# Shaping a minibinder to the strands and loops of a DUF2591 protein

The site on this DUF2591 domain-containing protein from Bradyrhizobium poses a mixed chemical problem. Acidic side chains, aromatic rings and exposed backbone lie close together, and a binder must make up for the water it displaces from each polar group it covers.

Target sequence: MVDAMNNETLFNCYTHNAEPEWSGFTALEIGGCIDEGDITHGGVPDNLAQFWTVYGRCTWGGVEAISDCDTRVLAVAVAAELGRRSNLPVRNE

The starting design is a helical minibinder of 91 residues: MEERVREGLKKLEELVEKGDKDGAREAMEEMLEIILEQAEKDEQIAIDYLRRVMRAVGPDPEIREVAKEVLLENLKGHKRLKWQAENYFNN

Modelled complex:
Amino acid sequence: MVDAMNNETLFNCYTHNAEPEWSGFTALEIGGCIDEGDITHGGVPDNLAQFWTVYGRCTWGGVEAISDCDTRVLAVAVAAELGRRSNLPVRNE
Amino acid sequence: MEERVREGLKKLEELVEKGDKDGAREAMEEMLEIILEQAEKDEQIAIDYLRRVMRAVGPDPEIREVAKEVLLENLKGHKRLKWQAENYFNN
């Protein structure tokens, strides 16, 4: 197991790094992102991404950002741990 | 501040359940005022309030379209808040 992950690593998109209610999500997803100052762009190819976000796929559509990760390797590890806690599938397409 | 949010969310949820698009728009605009006021103090808490509003919108496509219009138009200039709404409504 990689170093024990703290709540900041797992849940940094939430207030107080709190674990979310999982029942509102149907899956976990990873997407590459670019921060362009005034605007953040998601859904970019991995070779262009500056960071990777682990998302929860919401029951009624759309995604909710759970954790922003500096590397894709970290995002994969975070998504796997969140999948273990929630029993949600991690979708890789 | 939390009591204002709870009361506003209850109002919004009731109007959404009734299918009252105009009422839901007004309730979302009231919640948006609260969210933007909170963002001046603590943006992460404002994001939490925004998420609660978006979840209260529910599955009705007409009300979701109203919510998309209201939230995305009024969150310009608020980078993190707008990104949350775009993720929710634009996939």
């Amino acid at each position: 197991m990689v170093d024990a992950m703290n709540n900041e690593t797992l849940f940094n998109c939430y207030t107080h790094n709190a674990e979310p209610e999982w029942s509102g999500f149907t899956a976990l997803e990873i997407g590459g992102c670019i921060d362009e100052g005034d605007i953040t762009h998601g859904g970019v190819p991995d070779n262009l991404a500056q960071f990777w976000t682990v998302y929860g796929r919401c029951t009624w559509g759309g995604v909710e950002a759970i954790s922003d990760c500096d590397t894709r390797v970290l995002a994969v590890a975070v998504a796997a741990e969140l999948g273990r806690r929630s029993n949600l599938p991690v979708r890789n397409e | 501040m939390e009591e204002r949010v709870r009361e506003g969310l209850k109002k919004l949820e009731e109007l959404v359940e009734k299918g009252d698009k105009d009422g839901a728009r007004e309730a979302m605009e009231e919640m948006l005022e609260i969210i933007l006021e909170q963002a001046e103090k603590d943006e992460q808490i404002a994001i939490d309030y925004l998420r609660r509003v978006m979840r209260a919108v529910g599955p009705d496509p007409e009300i979701r379209e109203v919510a998309k219009e209201v939230l995305l138009e009024n969150l310009k200039g608020h980078k993190r808040l707008k990104w949350q709404a775009e993720n929710y409504f634009n996939n």

All structures here are computed, and each effect reflects how a prediction rates the interface, with nothing measured. Every variant is compared with the parent sequence, meaning the best design so far. Swaps are always in the binder.

## Helix 5 and the target's strands

The first variant combines Asp60 to Val, Arg64 to Asn and Trp83 to Arg. Asp60, in a loop, has no consistent contact, Arg64 in helix 4 grazes target Trp60 and Gly61, and Trp83 in helix 5 lies against target Thr40, Tyr55 and Ala65. Predicted binding is greatly improved, and this becomes the parent sequence.

Arg83 keeps the Thr40 contact, hydrogen-bonds to target Thr53 and forms a salt bridge with target Asp68. Val60 makes no consistent contact, Asn64 grazes target Trp60, and binder Tyr88 gains contacts with target Trp60 and Glu64. Arginine plausibly suits this polar, acidic patch better than tryptophan, though the swaps are not tested separately.

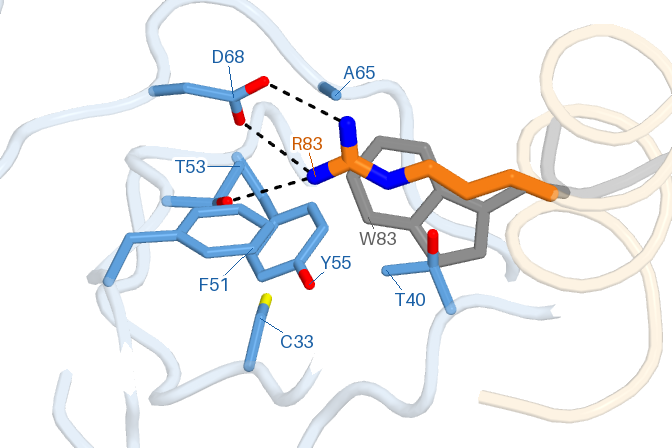
Trp83 to Arg near target Thr40, Thr53 and Asp68, with the old side chain gray, the new one orange and target residues blue. Each close-up shows one of several predicted models, with close polar atoms joined by dashes; the text follows the consensus of the predictions, so the two can differ.

Next door, Gln84 to Arg replaces a residue that only brushes target Val63, Glu64 and Ala65. Predicted binding is essentially unchanged, and the parent stays. Arg84 hydrogen-bonds to the backbone of target Cys13, but binder Gln44 loses its bond there and binder Asn91 loses one to target Arg57. The gain and losses may cancel.

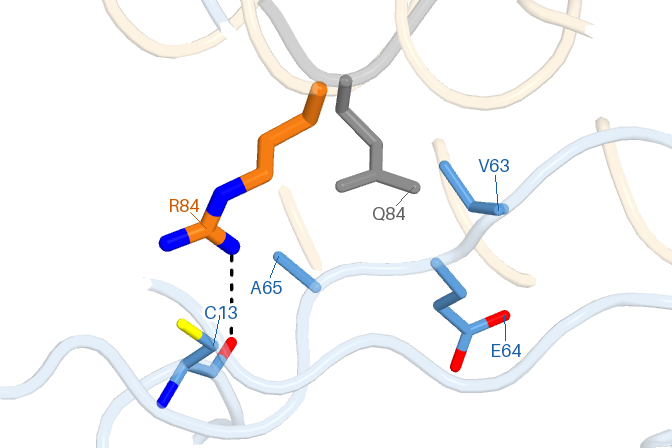
Gln84 to Arg beside target Cys13, Val63, Glu64 and Ala65.

Asn87 to Ser alters a helix 5 residue that rests on target Val63 and shares a backbone-to-backbone hydrogen bond with it. The variant is expected to be a stronger binder and becomes the parent sequence. Ser87 preserves both contacts, while binder Gln84 now hydrogen-bonds to the backbone of target Val63 and Ala65. The smaller side chain probably lets the helix settle against the strand.

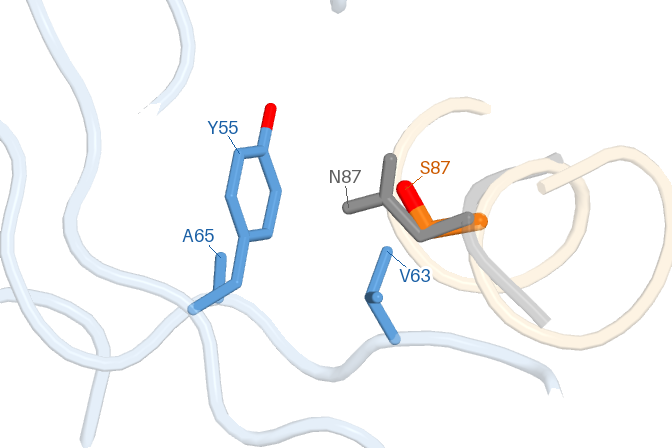
Asn87 to Ser with target Tyr55, Val63 and Ala65.

## Helix 3 and the aromatic contacts

Arg55 to Lys, Gly58 to Ser and Pro59 to Asp come together at the end of helix 3. Arg55 forms a salt bridge with target Glu64, Gly58 skims target Trp60, and Pro59 lies against that ring. Predicted binding is sharply reduced, and no reliable placement of the binder emerges. Trading proline for a charge beside an aromatic ring may be costly, but any of the swaps could contribute.

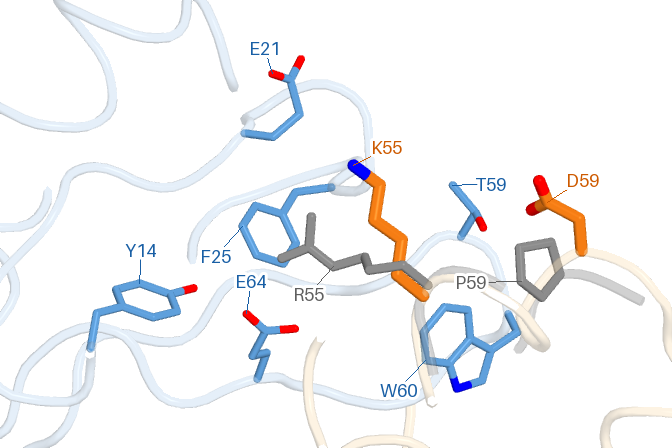
Arg55 to Lys and Pro59 to Asp, laid onto the earlier design's pose, near target Trp60 and Glu64.

Near the start of the helix comes Gln44 to Lys. The glutamine hydrogen-bonds to the backbone of target Cys13, touches target Tyr14 and Thr15, and bonds to Thr15 through its own backbone. The variant is expected to be a much weaker binder. Lys44 keeps the Thr15 bond but turns to the backbone of target Asn12, and binder Met54 and Gln84 lose contacts. Glutamine's shorter, neutral side chain seems to fit this loop better.

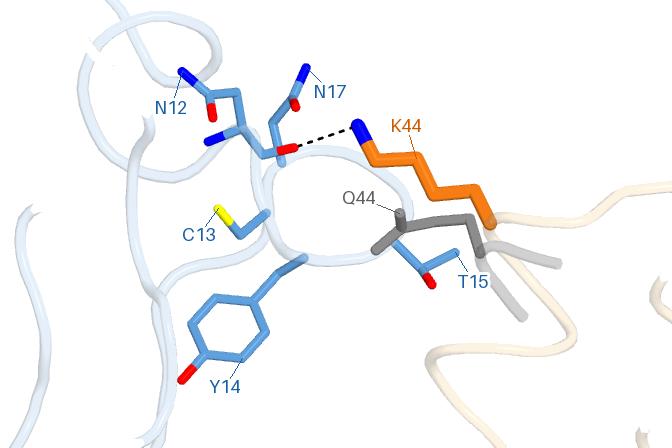
Gln44 to Lys with target Asn12, Cys13, Tyr14 and Thr15.

Ile45 to Ala trims a residue that only grazes target Thr15. Predicted binding is greatly reduced. Alanine grazes it too, so the direct contact explains little. Binder Gln84 loses its bonds to the target backbone, suggesting that isoleucine helps hold the binder's helices in position.

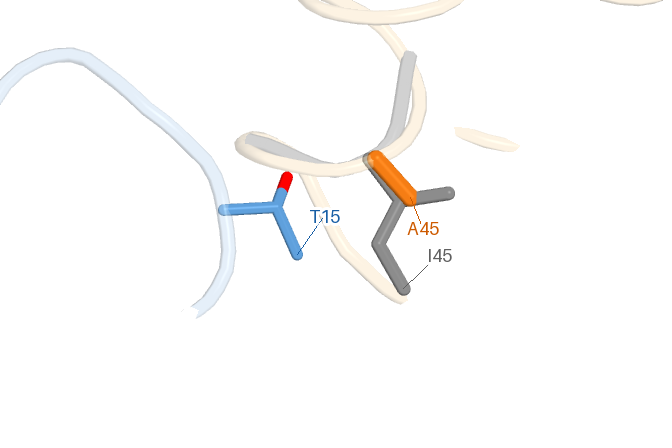
Ile45 to Ala beside target Thr15.

In helix 5, Tyr88 to Asp removes a ring that contacts target Cys58, Trp60 and Glu64 and hydrogen-bonds to Glu64. A far weaker binder is predicted, with no dependable docking position. Aspartate offers little nonpolar surface and would probably be repelled by the glutamate.

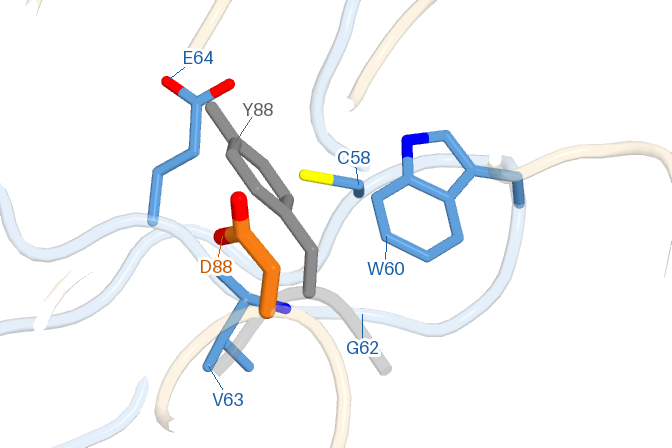
Tyr88 to Asp among target Cys58, Trp60 and Glu64.

Met54 to Arg changes a helix 3 residue that leans on target Trp60. Predicted binding is strongly reduced. Arg54 still meets the ring, but the binder shifts: its Arg51 and Arg55 also contact that tryptophan, while its Gln44 and Arg51 lose their bonds to the backbone of target Cys13. A charge may be hard to accommodate where methionine fits.

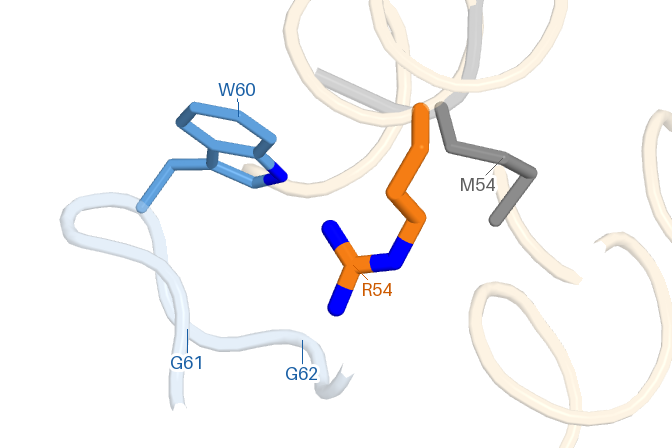
Met54 to Arg, with the old binder laid onto the new pose, near target Trp60, Gly61 and Gly62.

## Along helix 5 and its neighbors

Another variant joins Asp48 to Glu, Ser87 to Asp and Tyr88 to Met. Asp48 in helix 3 lightly touches target Thr15, Ser87 holds target Val63, and Tyr88 spans target Cys58, Trp60 and Glu64. It is expected to be a much weaker binder. Glu48 and Asp87 retain the old contacts, but Met88 loses Glu64, and binder Gln44, Met54 and Gln84 lose contacts too. Both the missing tyrosine hydroxyl and the extra negative charge are plausible causes.

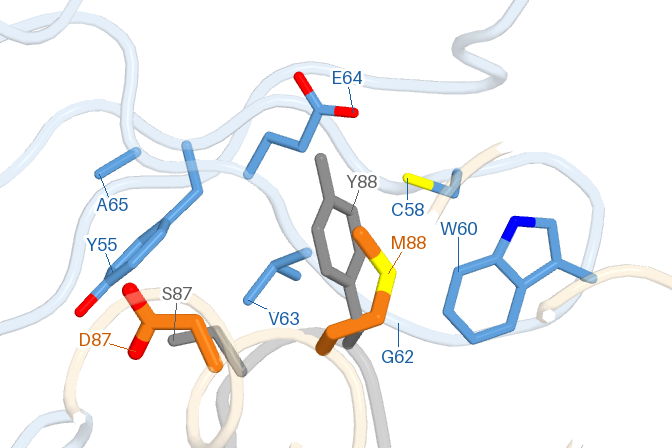
Tyr88 to Met and Ser87 to Asp with target Cys58, Trp60, Val63 and Glu64.

Lys79 to Leu tests the early part of helix 5. The lysine forms a salt bridge with target Asp35, hydrogen-bonds to the backbone of target Gly37, and lies along Gly37 and Asp38. Predicted binding is reduced. Leu79 retains only the Asp38 contact, and the likely cost is leaving this acidic loop without a positive partner.

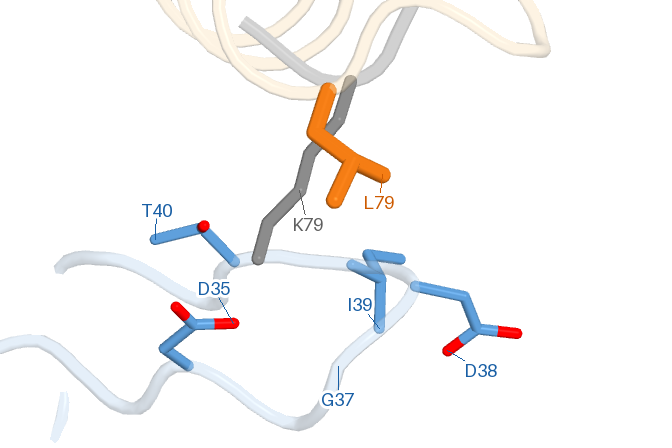
Lys79 to Leu beside target Asp35, Gly37 and Asp38.

Ser87 to Arg puts a long side chain where serine sits against target Val63 and bonds to its backbone. Predicted binding is heavily reduced, and the arrangement of the complex becomes uncertain. Since serine also outperforms asparagine here, limited space is a reasonable explanation.

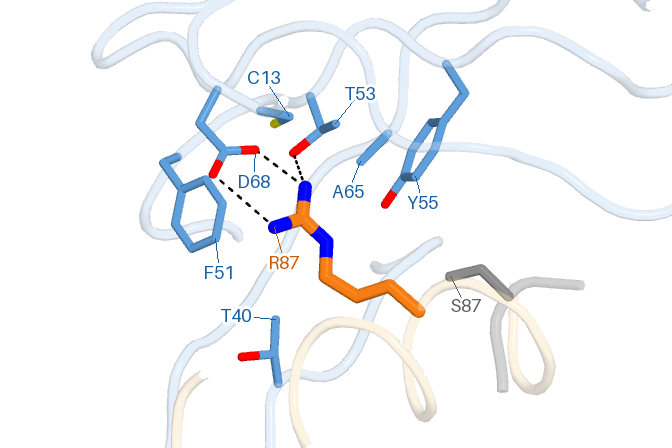
Ser87 to Arg near target Thr53, Tyr55 and Ala65.

At the binder's C terminus, Asn91 to Val replaces a residue that hydrogen-bonds to target Arg57. The prediction is for a much weaker binder. Val91 rests against target Gly61 and Gly62 without that bond, and binder Met54 and Gln84 lose contacts. The polar link may help position the end of the helix.

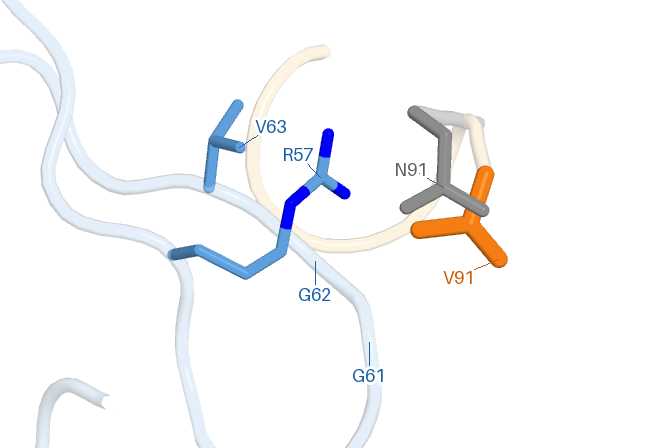
Asn91 to Val with target Arg57, Gly61 and Gly62.

Ile45 to Phe, Arg51 to Leu and Tyr88 to Leu arrive together. Ile45 brushes target Thr15, and Tyr88 contacts target Cys58, Trp60 and Glu64. Arg51, in helix 3, bonds to the target's Cys13 backbone, touches its Tyr14 and forms a salt bridge with its Glu64. Predicted binding is greatly reduced, with no trustworthy model of the complex. Neither leucine can hydrogen-bond to Glu64 through its side chain, which may matter, although the individual effects are unknown.

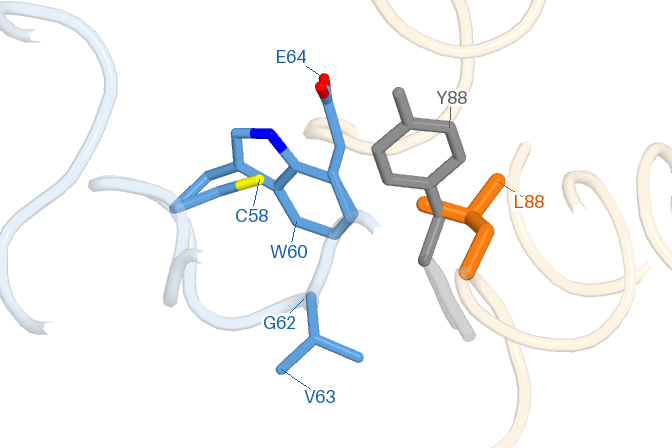
Tyr88 to Leu near target Cys58, Trp60 and Glu64.

## Around target Trp60 and Glu64

Asn64 to Arg restores the starting residue in helix 4, where asparagine just reaches target Trp60. Predicted binding is improved, and this variant becomes the parent sequence. Arg64 now lies against the ring, probably helped by its length and a favorable attraction between positive charge and aromatic surface. This suggests that the first variant owes its gain to Arg83, Val60 or both.

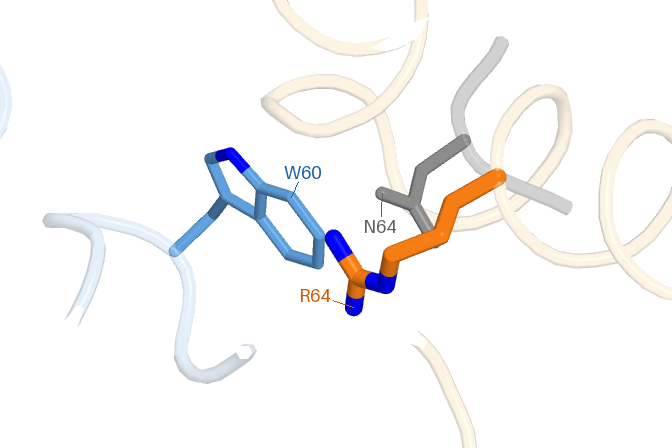
Asn64 to Arg beside target Trp60.

Pro59 to Ala changes the loop residue that also rests on target Trp60. The result is expected to be a far weaker binder. Alanine hardly reaches the ring, and binder Met54 loses its contact there as Gln84 loses some of its grip on the strand. Proline likely supplies both nonpolar surface and a rigid turn.

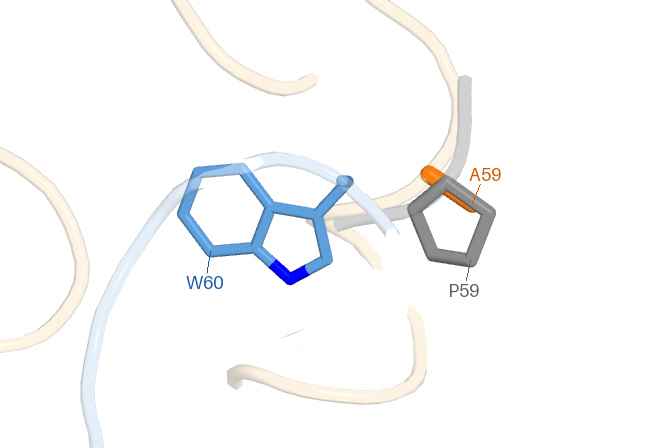
Pro59 to Ala beside target Trp60.

The next variant carries Arg64 to Leu, Gln84 to Glu and Tyr88 to Phe. Arg64 contacts target Trp60, Gln84 bonds to the backbone of target Val63 and Ala65, and Tyr88 touches target Cys58 and Trp60 while bonding to Glu64. Predicted binding is sharply reduced. Leu64 has no consistent contact, Glu84 merely grazes Ala65, and Phe88 keeps only Trp60. Glutamate and phenylalanine both lack the hydrogen-bond donors they replace, a likely contribution that cannot be separated from the loss of arginine.

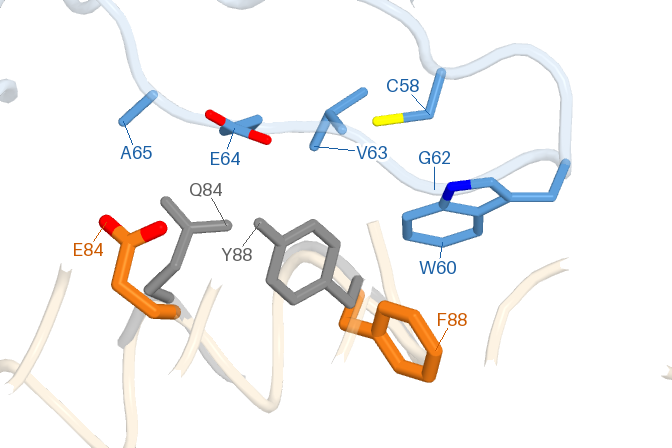
Tyr88 to Phe and Gln84 to Glu with target Trp60, Val63, Glu64 and Ala65.

Arg55 to Tyr alters a helix 3 residue that, in the current parent, no longer has a consistent target contact. A weaker binder is predicted. Tyr55 gains a hydrogen bond to target Glu64, so the contacts do not explain the decline.

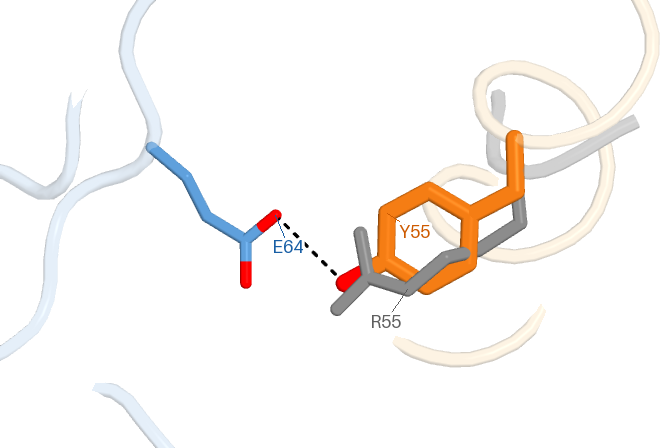
Arg55 to Tyr beside target Glu64.

Gln84 to Tyr replaces the amide that bonds to the backbone of target Val63 and Ala65 and sits against target Glu64. Predicted binding is greatly reduced. Tyr84 touches target Cys13 and Ala65 without those bonds, and binder Arg51 loses its salt bridge to Glu64. A rigid ring seems to disturb this polar network. Arginine was tolerated here, but in a parent where glutamine had yet to form those bonds.

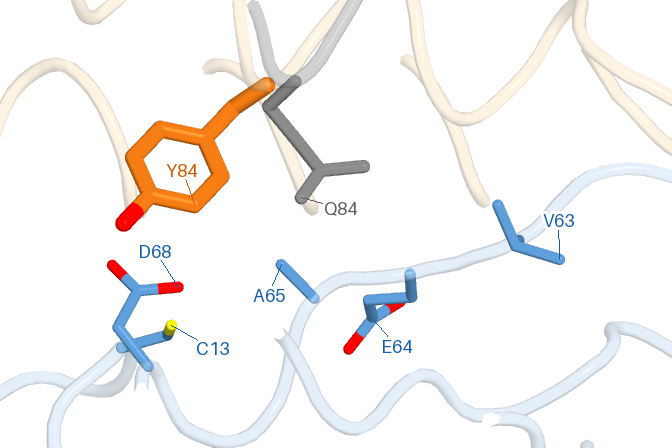
Gln84 to Tyr with target Cys13, Val63, Glu64 and Ala65.

Arg55 to Asn shortens the same helix 3 side chain that lacks a regular target partner. Predicted binding is about the same, and the parent stays. Asn55 has no regular partner either, suggesting that the charge is dispensable in this background.

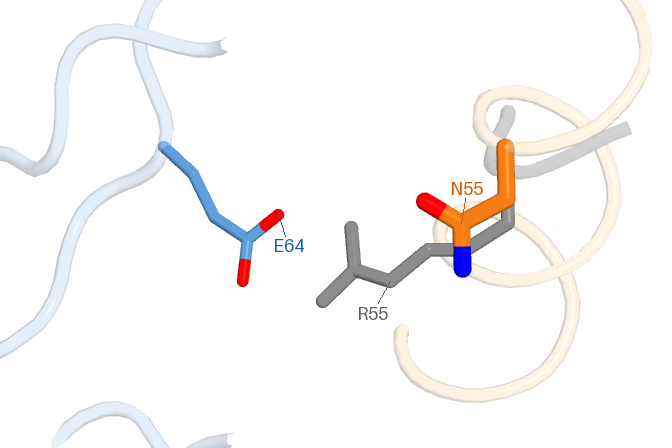
Arg55 to Asn near target Glu64.

## The whole interface

The best design carries Asp60 to Val, Trp83 to Arg and Asn87 to Ser, with Arg64 restored. Its interface is modelled with confidence, and it is expected to be a much stronger binder than the starting design.

Final sequence: MEERVREGLKKLEELVEKGDKDGAREAMEEMLEIILEQAEKDEQIAIDYLRRVMRAVGPVPEIREVAKEVLLENLKGHKRLKRQAESYFNN

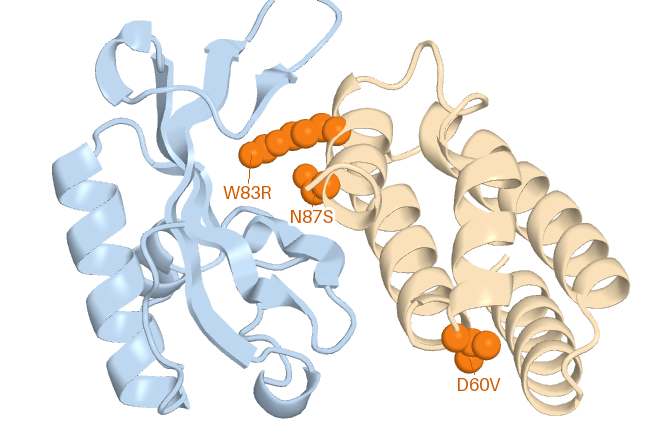
The final complex, with the target pale blue, the binder pale orange and side chains that differ from the start as orange spheres.

The predictions favor positive side chains facing the target's acids: binder Lys79 at Asp35 and, on evidence from combined swaps only, Arg83 at Asp68 and Arg51 at Glu64. Target Trp60 is best surrounded by binder Met54, Pro59, Arg64 and Tyr88, with that tyrosine also bonding to Glu64. Neutral amides at binder positions 44 and 84 suit the exposed target backbone, and another at 91 pairs with target Arg57. Position 87 favors a small serine, and Ile45 is worth keeping despite its slight contact.

The predictions argue against bulk at binder positions 55 and 87, a ring at 84, charge at 44, 54 or 88, and nonpolar replacements at 79 or 91. They also caution against any swap that gains a local contact while loosening the hold on Trp60 or the target's backbone.